A minibinder for a turtle peptidoglycan-recognition protein

A protein surface that mixes charged, polar and greasy groups is awkward to cover: a partner must displace water from the nonpolar parts while repaying each buried polar group with a hydrogen bond. The site considered here, formed by helices and loops of a peptidoglycan-recognition protein from Testudines, poses this problem to a 92-residue minibinder. All structures are computer models, and all effects on binding are predicted from them rather than measured.

Target sequence: MAPLRAPALVPILLRGLGQVGGTHINPWGARAPKSRVPLKTPVPFVIIHHTEGNPCTSQASCSRQVKGIQNYHMNTQRWSDIGYNFLIGEDGNVYEGRGWSTMGAHAKNWNSKSLGFSFLGSFTSRVPNNAALNAGKSLIQCAVSKGFLSRSYTLKGHRNVNPTSCPGNALYGVISKWPRFKA

Starting binder: MKDIIEKVKKVATAKFKELEKKLAKRGFKLKLLFGQSEPNSLDVNVFIKDKKTGKSVSELLVKKEFQEFKSYLKSYGKKQGLIVHAYIFSLR

The predicted pose of the binder on its target:
């Protein structure tokens, strides 16, 4: 009998209008997007990124970083919203970016057919801690279980689809050994 | 509190211009954005990229310069009763 594979309980901090105990909250202080383009799900790809910024190991510090990134994407790049579908902190939390059903802005020519998951931090010379790595793996399984990512999905790093060093050499080394990875 | 935030923003902008000038000599382009995630605080967010190509660069290449900038502002903010959170990002 194969082990039961259940979706991990990964805490996802919603951008807003979510409920905890019947109360609407805005866990990381997200701004409303300027517009949305629907993502046709399930998508065949999940693409791993890093933000190439400072590490964060608390909800407060990771939330500040997610808010800073959203402001950069919206104000400086003039995008509709933060570019990633979800972000993952070394606090073990997942932060909702554009979410499951909205097309991201994370990988040129790949946004309409993929989910972009970004690790908060710079992972060129060190790997994310186990809390973040486990949250990332659980988020992928959650995506499959909920029907947003194909059961036959392909896992890629950002460098596999665009000319970039993202997600950093150390993190890339780790994800290259994850199930369904293809360069 | 509003007066304190504006005073710290002025100092942060001046220190940012020094950092920007220093790093421009190494081919980096910087941007500064302010934010406020909590009362009694100021977020000072610095964004860096390669000036010629527009591509992301490792924040490790400027770690010392940014840490000096950050340390100065956190200390100055503390003397004013304001918590400064300073971050550097290398985004596309």
């Amino acid at each position: 009998m194969a082990p039961l594979r259940a979706p991990a309980l990964v805490p996802i901090l919603l951008r807003g209008l979510g409920q905890v105990g019947g109360t609407h909250i805005n866990p990381w202080g997200a701004r409303a997007p300027k517009s949305r383009v629907p993502l046709k799900t399930p998508v065949p790809f999940v693409i791993i990124h890093h933000t190439e910024g400072n590490p964060c190991t608390s909800q407060a510090s990771c939330s500040r970083q997610v808010k800073g990134i959203q402001n950069y994407h919206m104000n400086t790049q003039r995008w509709s919203d933060i570019g990633y579908n979800f972000l993952i902190g070394e606090d073990g939390n997942v932060y909702e970016g554009r979410g499951w059903s909205t097309m991201g802005a994370h990988a040129k020519n790949w946004n309409s057919k993929s989910l972009g998951f970004s690790f908060l931090g710079s992972f060129t010379s060190r790997v994310p801690n186990n809390a973040a790595l486990n949250a990332g793996k659980s988020l992928i399984q959650c995506a499959v279980s909920k029907g947003f990512l194909s059961r036959s999905y392909t896992l890629k790093g950002h460098r596999n689809v665009n000319p970039t060093s993202c997600p950093g050499n150390a993190l890339y080394g780790v994800i290259s050994k994850w199930p369904r990875f293809k360069a | 509190m509003k007066d304190i935030i504006e005073k710290v923003k002025k100092v942060a902008t001046a220190k940012f211009k020094e950092l920007e000038k220093k790093l421009a000599k190494r081919g980096f382009k910087l941007k500064l954005l302010f934010g406020q995630s909590e009362p009694n605080s100021l977020d000072v967010n610095v964004f860096i990229k390669d000036k010629k190509t527009g591509k992301s660069v490792s924040e490790l290449l400027v770690k010392k310069e940014f840490q000096e900038f950050k340390s100065y502002l956190k200390s100055y903010g503390k003397k004013q009763g304001l918590i400064v959170h300073a971050y550097i990002f290398s985004l596309r």

Each mutant is made from, and compared with, the best design so far, called the current lead.

S90Y is predicted to be very harmful. The binder's Ser90 sits in a loop that rests against target Glu52, joined by a hydrogen bond between their backbones. With tyrosine, the model finds no reliable binding arrangement, perhaps because so close an approach leaves no room for a ring.

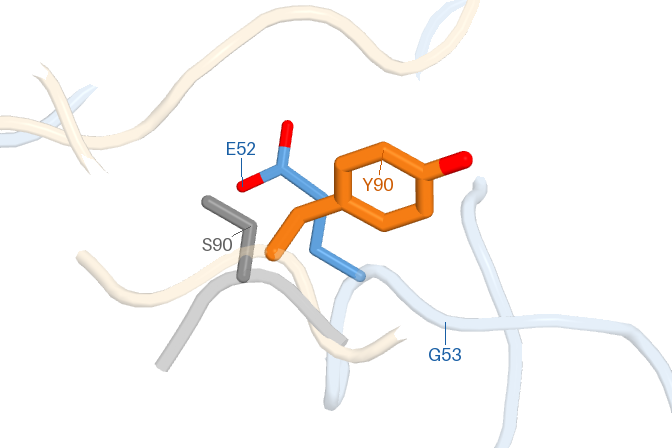
S90Y overlaid on the earlier pose near target Glu52 and Gly53, with the old side chain gray, the new one orange and target residues blue. Throughout, dashed lines are the polar contacts of just the one model drawn; the text follows the consensus of the predictions, so the two can differ.

R92D is strongly favored by the calculation and becomes the current lead. The binder's terminal Arg92 lies against target Trp79 and makes backbone hydrogen bonds to Tyr72 and Gln77. Aspartate trades these for a hydrogen bond to target Thr164. Elsewhere, binder Leu33 and Asp43 gain contact with target Asn71 and Arg64, respectively, while binder Ser56 loses its hydrogen bond to target Glu52 and binder Tyr87 leaves target Asn54. The new anchor may help the whole binder settle.

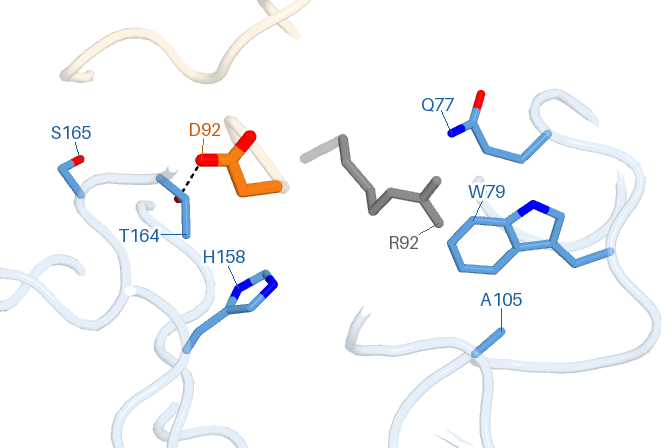
R92D among target Gln77, Trp79, His158 and Thr164.

D92E makes the design far less likely to bind, by the model. Glutamate keeps the charge of the aspartate that bonds to target Thr164, yet the complex becomes uncertain. Since the two differ by one methylene, reach and geometry appear to matter beyond charge.

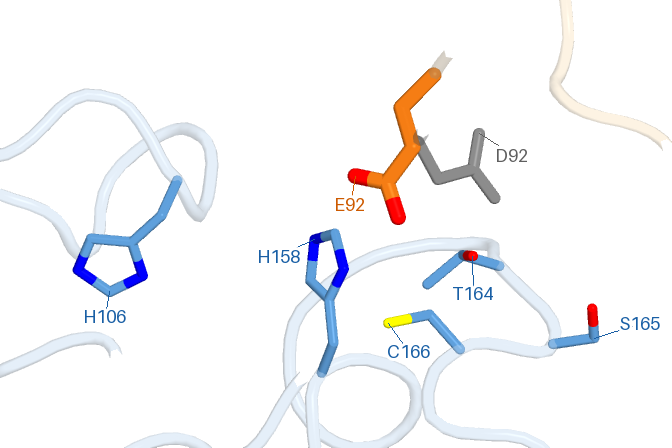
D92E overlaid on the earlier pose near target His106, His158 and Thr164.

The L60A mutant is expected to be a much weaker binder. Leu60, in the binder's second helix, only grazes target Ser125, which hardly explains why the mutant cannot be placed with confidence. The leucine may support the binder's own fold.

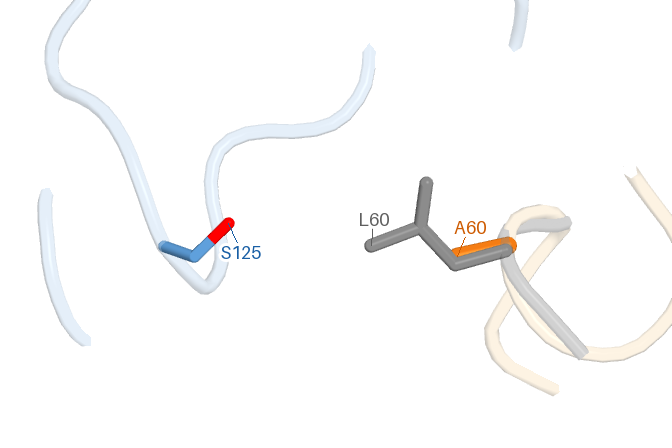
L60A overlaid on the earlier pose beside target Ser125.

F89Y is predicted to be harmless but brings no gain, so phenylalanine stays. Either ring, projecting from the binder's third strand, lies against target Gln65 and Ile69. The shared aromatic surface seems to do the work.

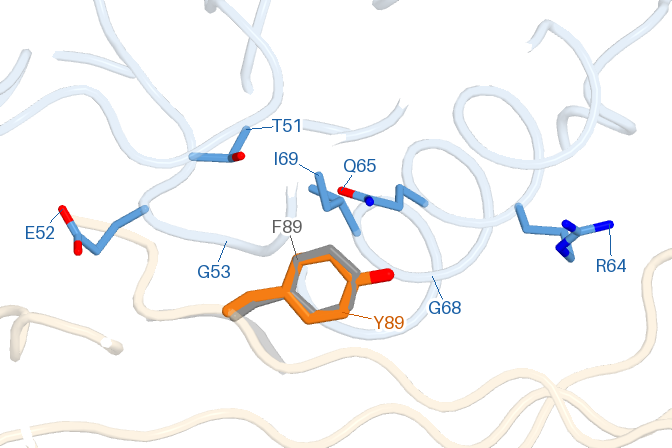
F89Y with target Gln65, Gly68 and Ile69.

S37E is strongly disfavored by the calculation. The binder's loop residue Ser37 nestles against target Arg64, and glutamate leaves no dependable model of the complex. An acid might seem a natural partner for arginine, but it may be too large here, or repel the binder's neighboring Glu38.

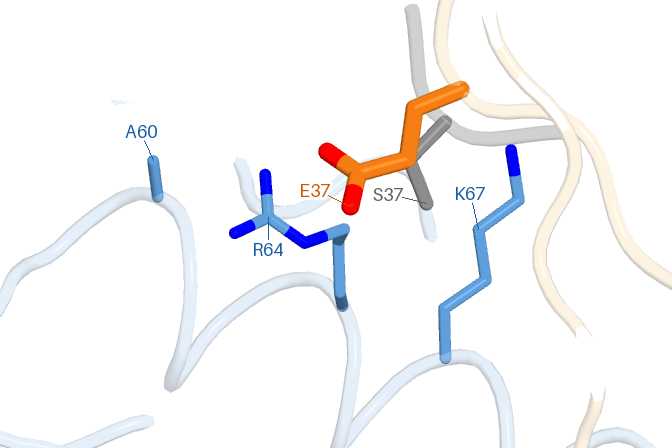
S37E overlaid on the earlier pose near target Ala60, Arg64 and Lys67.

E38K is predicted to be very harmful. Binder Glu38 forms a salt bridge with target Arg64, and with lysine no convincing complex emerges. Reversing the charge probably turns an attraction into a repulsion.

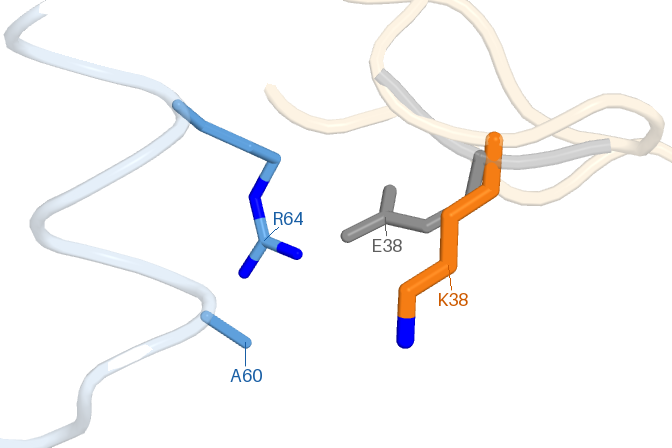
E38K overlaid on the earlier pose near target Ala60 and Arg64.

K31T is predicted to be helpful and is carried forward. Lys31, on the binder's first strand, leans on target Thr76, whereas threonine only brushes that residue and Tyr72. Binder Glu59 also gains a backbone hydrogen bond to target Glu52. The lighter local contact does not explain the benefit, though a beta-branched residue may steady the strand.

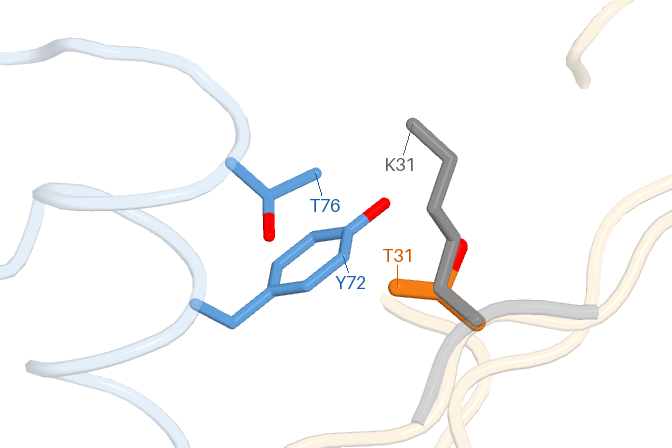
K31T beside target Tyr72 and Thr76.

With N45M, the design is less likely to bind, by the model. Asn45, on the binder's second strand, scarcely reaches target Gly68, while methionine presses against both Gly68 and Arg64. The added contact may come at the cost of crowding the arginine among its other partners.

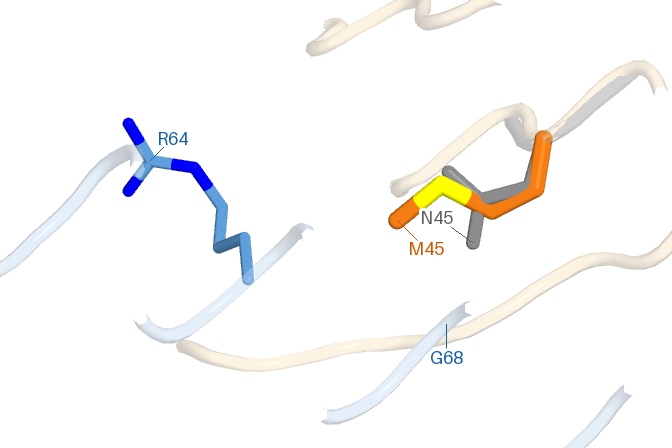
N45M facing target Arg64 and Gly68.

E59I is expected to give a stronger binder, and this mutant becomes the current lead. In the binder's second helix, isoleucine keeps glutamate's backbone hydrogen bond to target Glu52 and its contacts with Gly53 and Ser122, and adds packing against Glu52. Replacing an acid near another acid with a nonpolar group plausibly outweighs the loss of a backbone hydrogen bond between binder Ser90 and target Thr51.

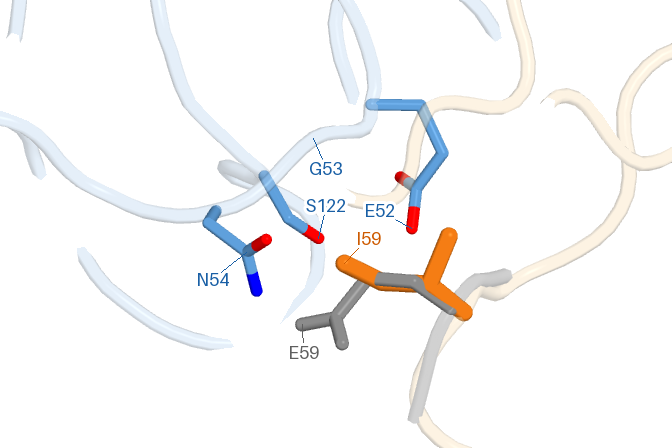
E59I with target Glu52, Gly53 and Ser122.

The calculation is indifferent to A86L, which is not kept. Alanine and leucine alike only skim target Asn54 from the binder's third strand, so the extra bulk apparently finds nothing to engage.

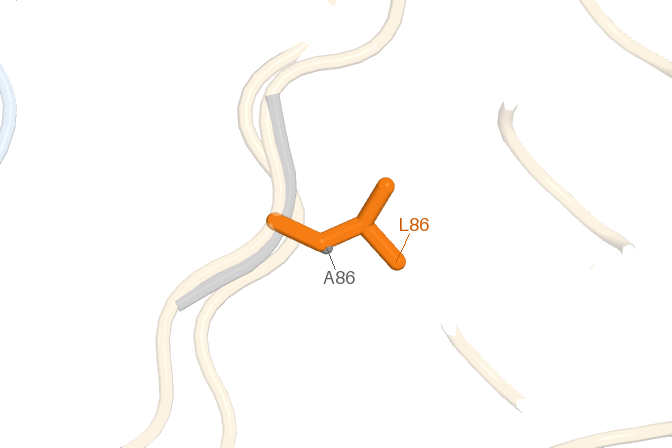
A86L, with no target residue close enough to be drawn.

S58D is predicted to be harmless, and the current lead stands. The binder's loop residue Ser58 has marginal contact with target Glu52, and aspartate puts a like charge near it. Binder Thr31 and Leu91 also lose contact with target Tyr72 and His73, respectively. Water may screen the repulsion enough to make it tolerable.

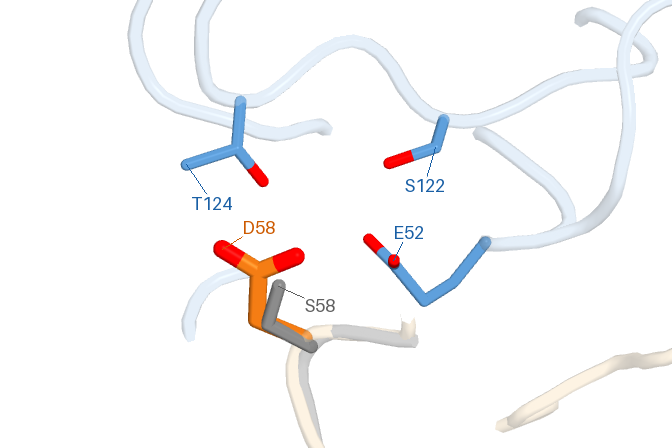
S58D near target Glu52, Ser122 and Thr124.

The S56A mutant is about as likely to bind as the current lead, by the model, and is set aside. By now the binder's Ser56 only grazes target Glu52, and alanine makes no lasting contact, so this loop hydroxyl seems dispensable. Binder Leu91 again parts from target His73 without evident cost.

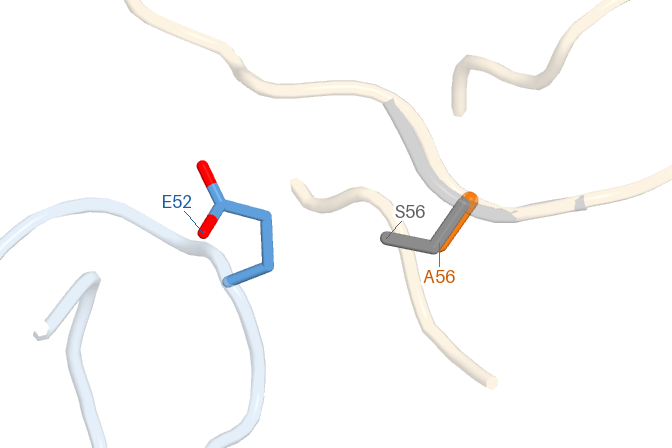
S56A beside target Glu52.

L91Q is neither favored nor disfavored, so leucine remains. The binder's Leu91 lies among target Thr51, Ile69, Tyr72 and His73. Glutamine stays against Tyr72 and forms hydrogen bonds to the target's His73, Tyr84 and Thr51 backbone. In this mixed pocket, polar bonds appear to repay the lost nonpolar contact.

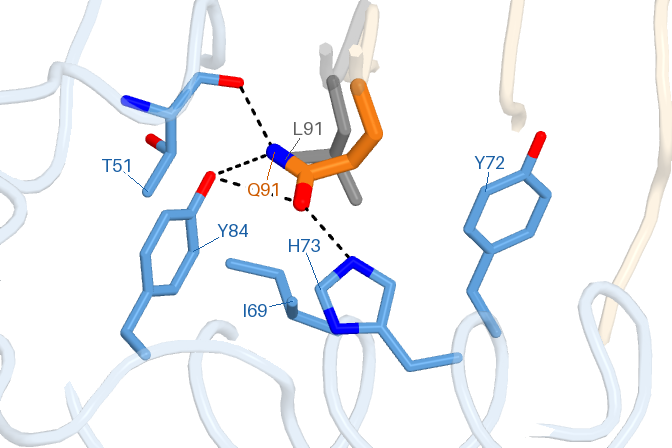
L91Q among target Thr51, Tyr72, His73 and Tyr84.

L33G is predicted to be harmless, though it is not adopted. Leu33, on the binder's first strand, covers target Asn71 and Tyr72, while glycine has no persistent partner. That patch of packing seems to contribute little.

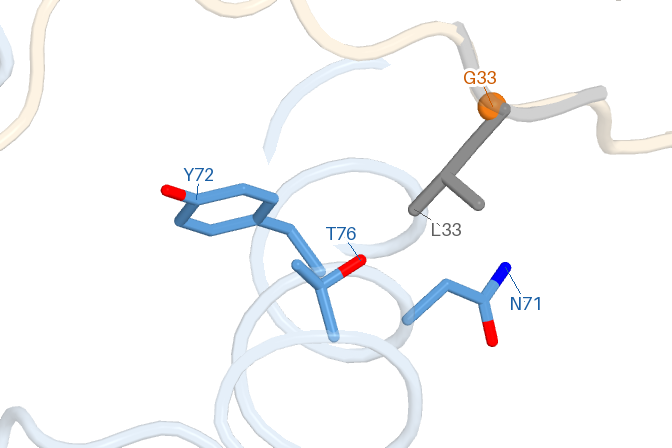
L33G near target Asn71, Tyr72 and Thr76.

The L91P mutant is expected to bind about as well as the current lead, which is retained. Proline keeps leucine's contacts with target Thr51 and Tyr72 but not those with Ile69 and His73, and binder Thr31 slips off target Tyr72. Partial filling of the pocket apparently suffices.

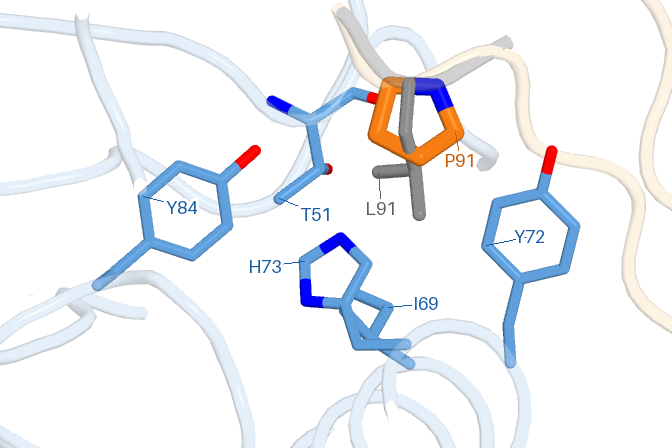
L91P among target Thr51, Ile69, Tyr72 and His73.

D43W is strongly disfavored by the calculation. Asp43, on the binder's second strand, sits against target Arg64, and with tryptophan the binder has no well-defined placement. Lost negative charge, added bulk or both could be responsible.

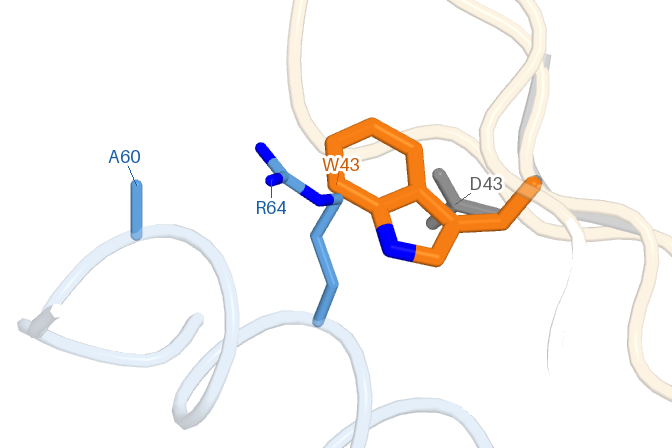
D43W overlaid on the earlier pose near target Ala60 and Arg64.

The best design of the series carries K31T, E59I and R92D. By the model, it is far more likely to bind than the start, and its interface is predicted with confidence.

Final binder: MKDIIEKVKKVATAKFKELEKKLAKRGFKLTLLFGQSEPNSLDVNVFIKDKKTGKSVSILLVKKEFQEFKSYLKSYGKKQGLIVHAYIFSLD

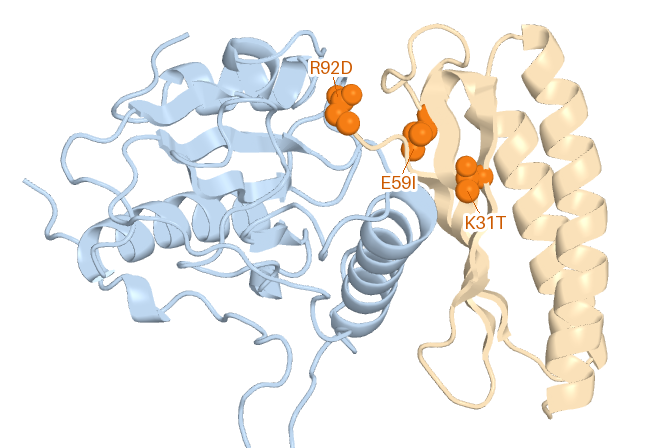
The final complex, with the target pale blue, the binder pale orange and the side chains changed by K31T, E59I and R92D as orange spheres.

The predictions favor a binder that closely surrounds target Arg64, using an acid at position 38 for the salt bridge, compact Ser37 and Asp43 alongside it, and the rings of His85 and Tyr87. Along the target loop from Glu52 to Asn54, they favor backbone hydrogen bonds from binder positions 59, 88 and 90, with nonpolar isoleucine at 59 and small serine at 90. They also prefer a short acid at binder position 92 to meet target Thr164, threonine over lysine at 31, and leucine over alanine at 60.

Either phenylalanine or tyrosine serves at binder position 89, and leucine, glutamine or proline at 91, while 33, 56, 58 and 86 tolerate the substitutions tried. The changes to avoid, by the calculation, are a positive charge at 38, arginine or glutamate at 92, a large ring at 90, and bigger side chains at 37, 43 or 45, where the space around target Arg64 already seems well filled.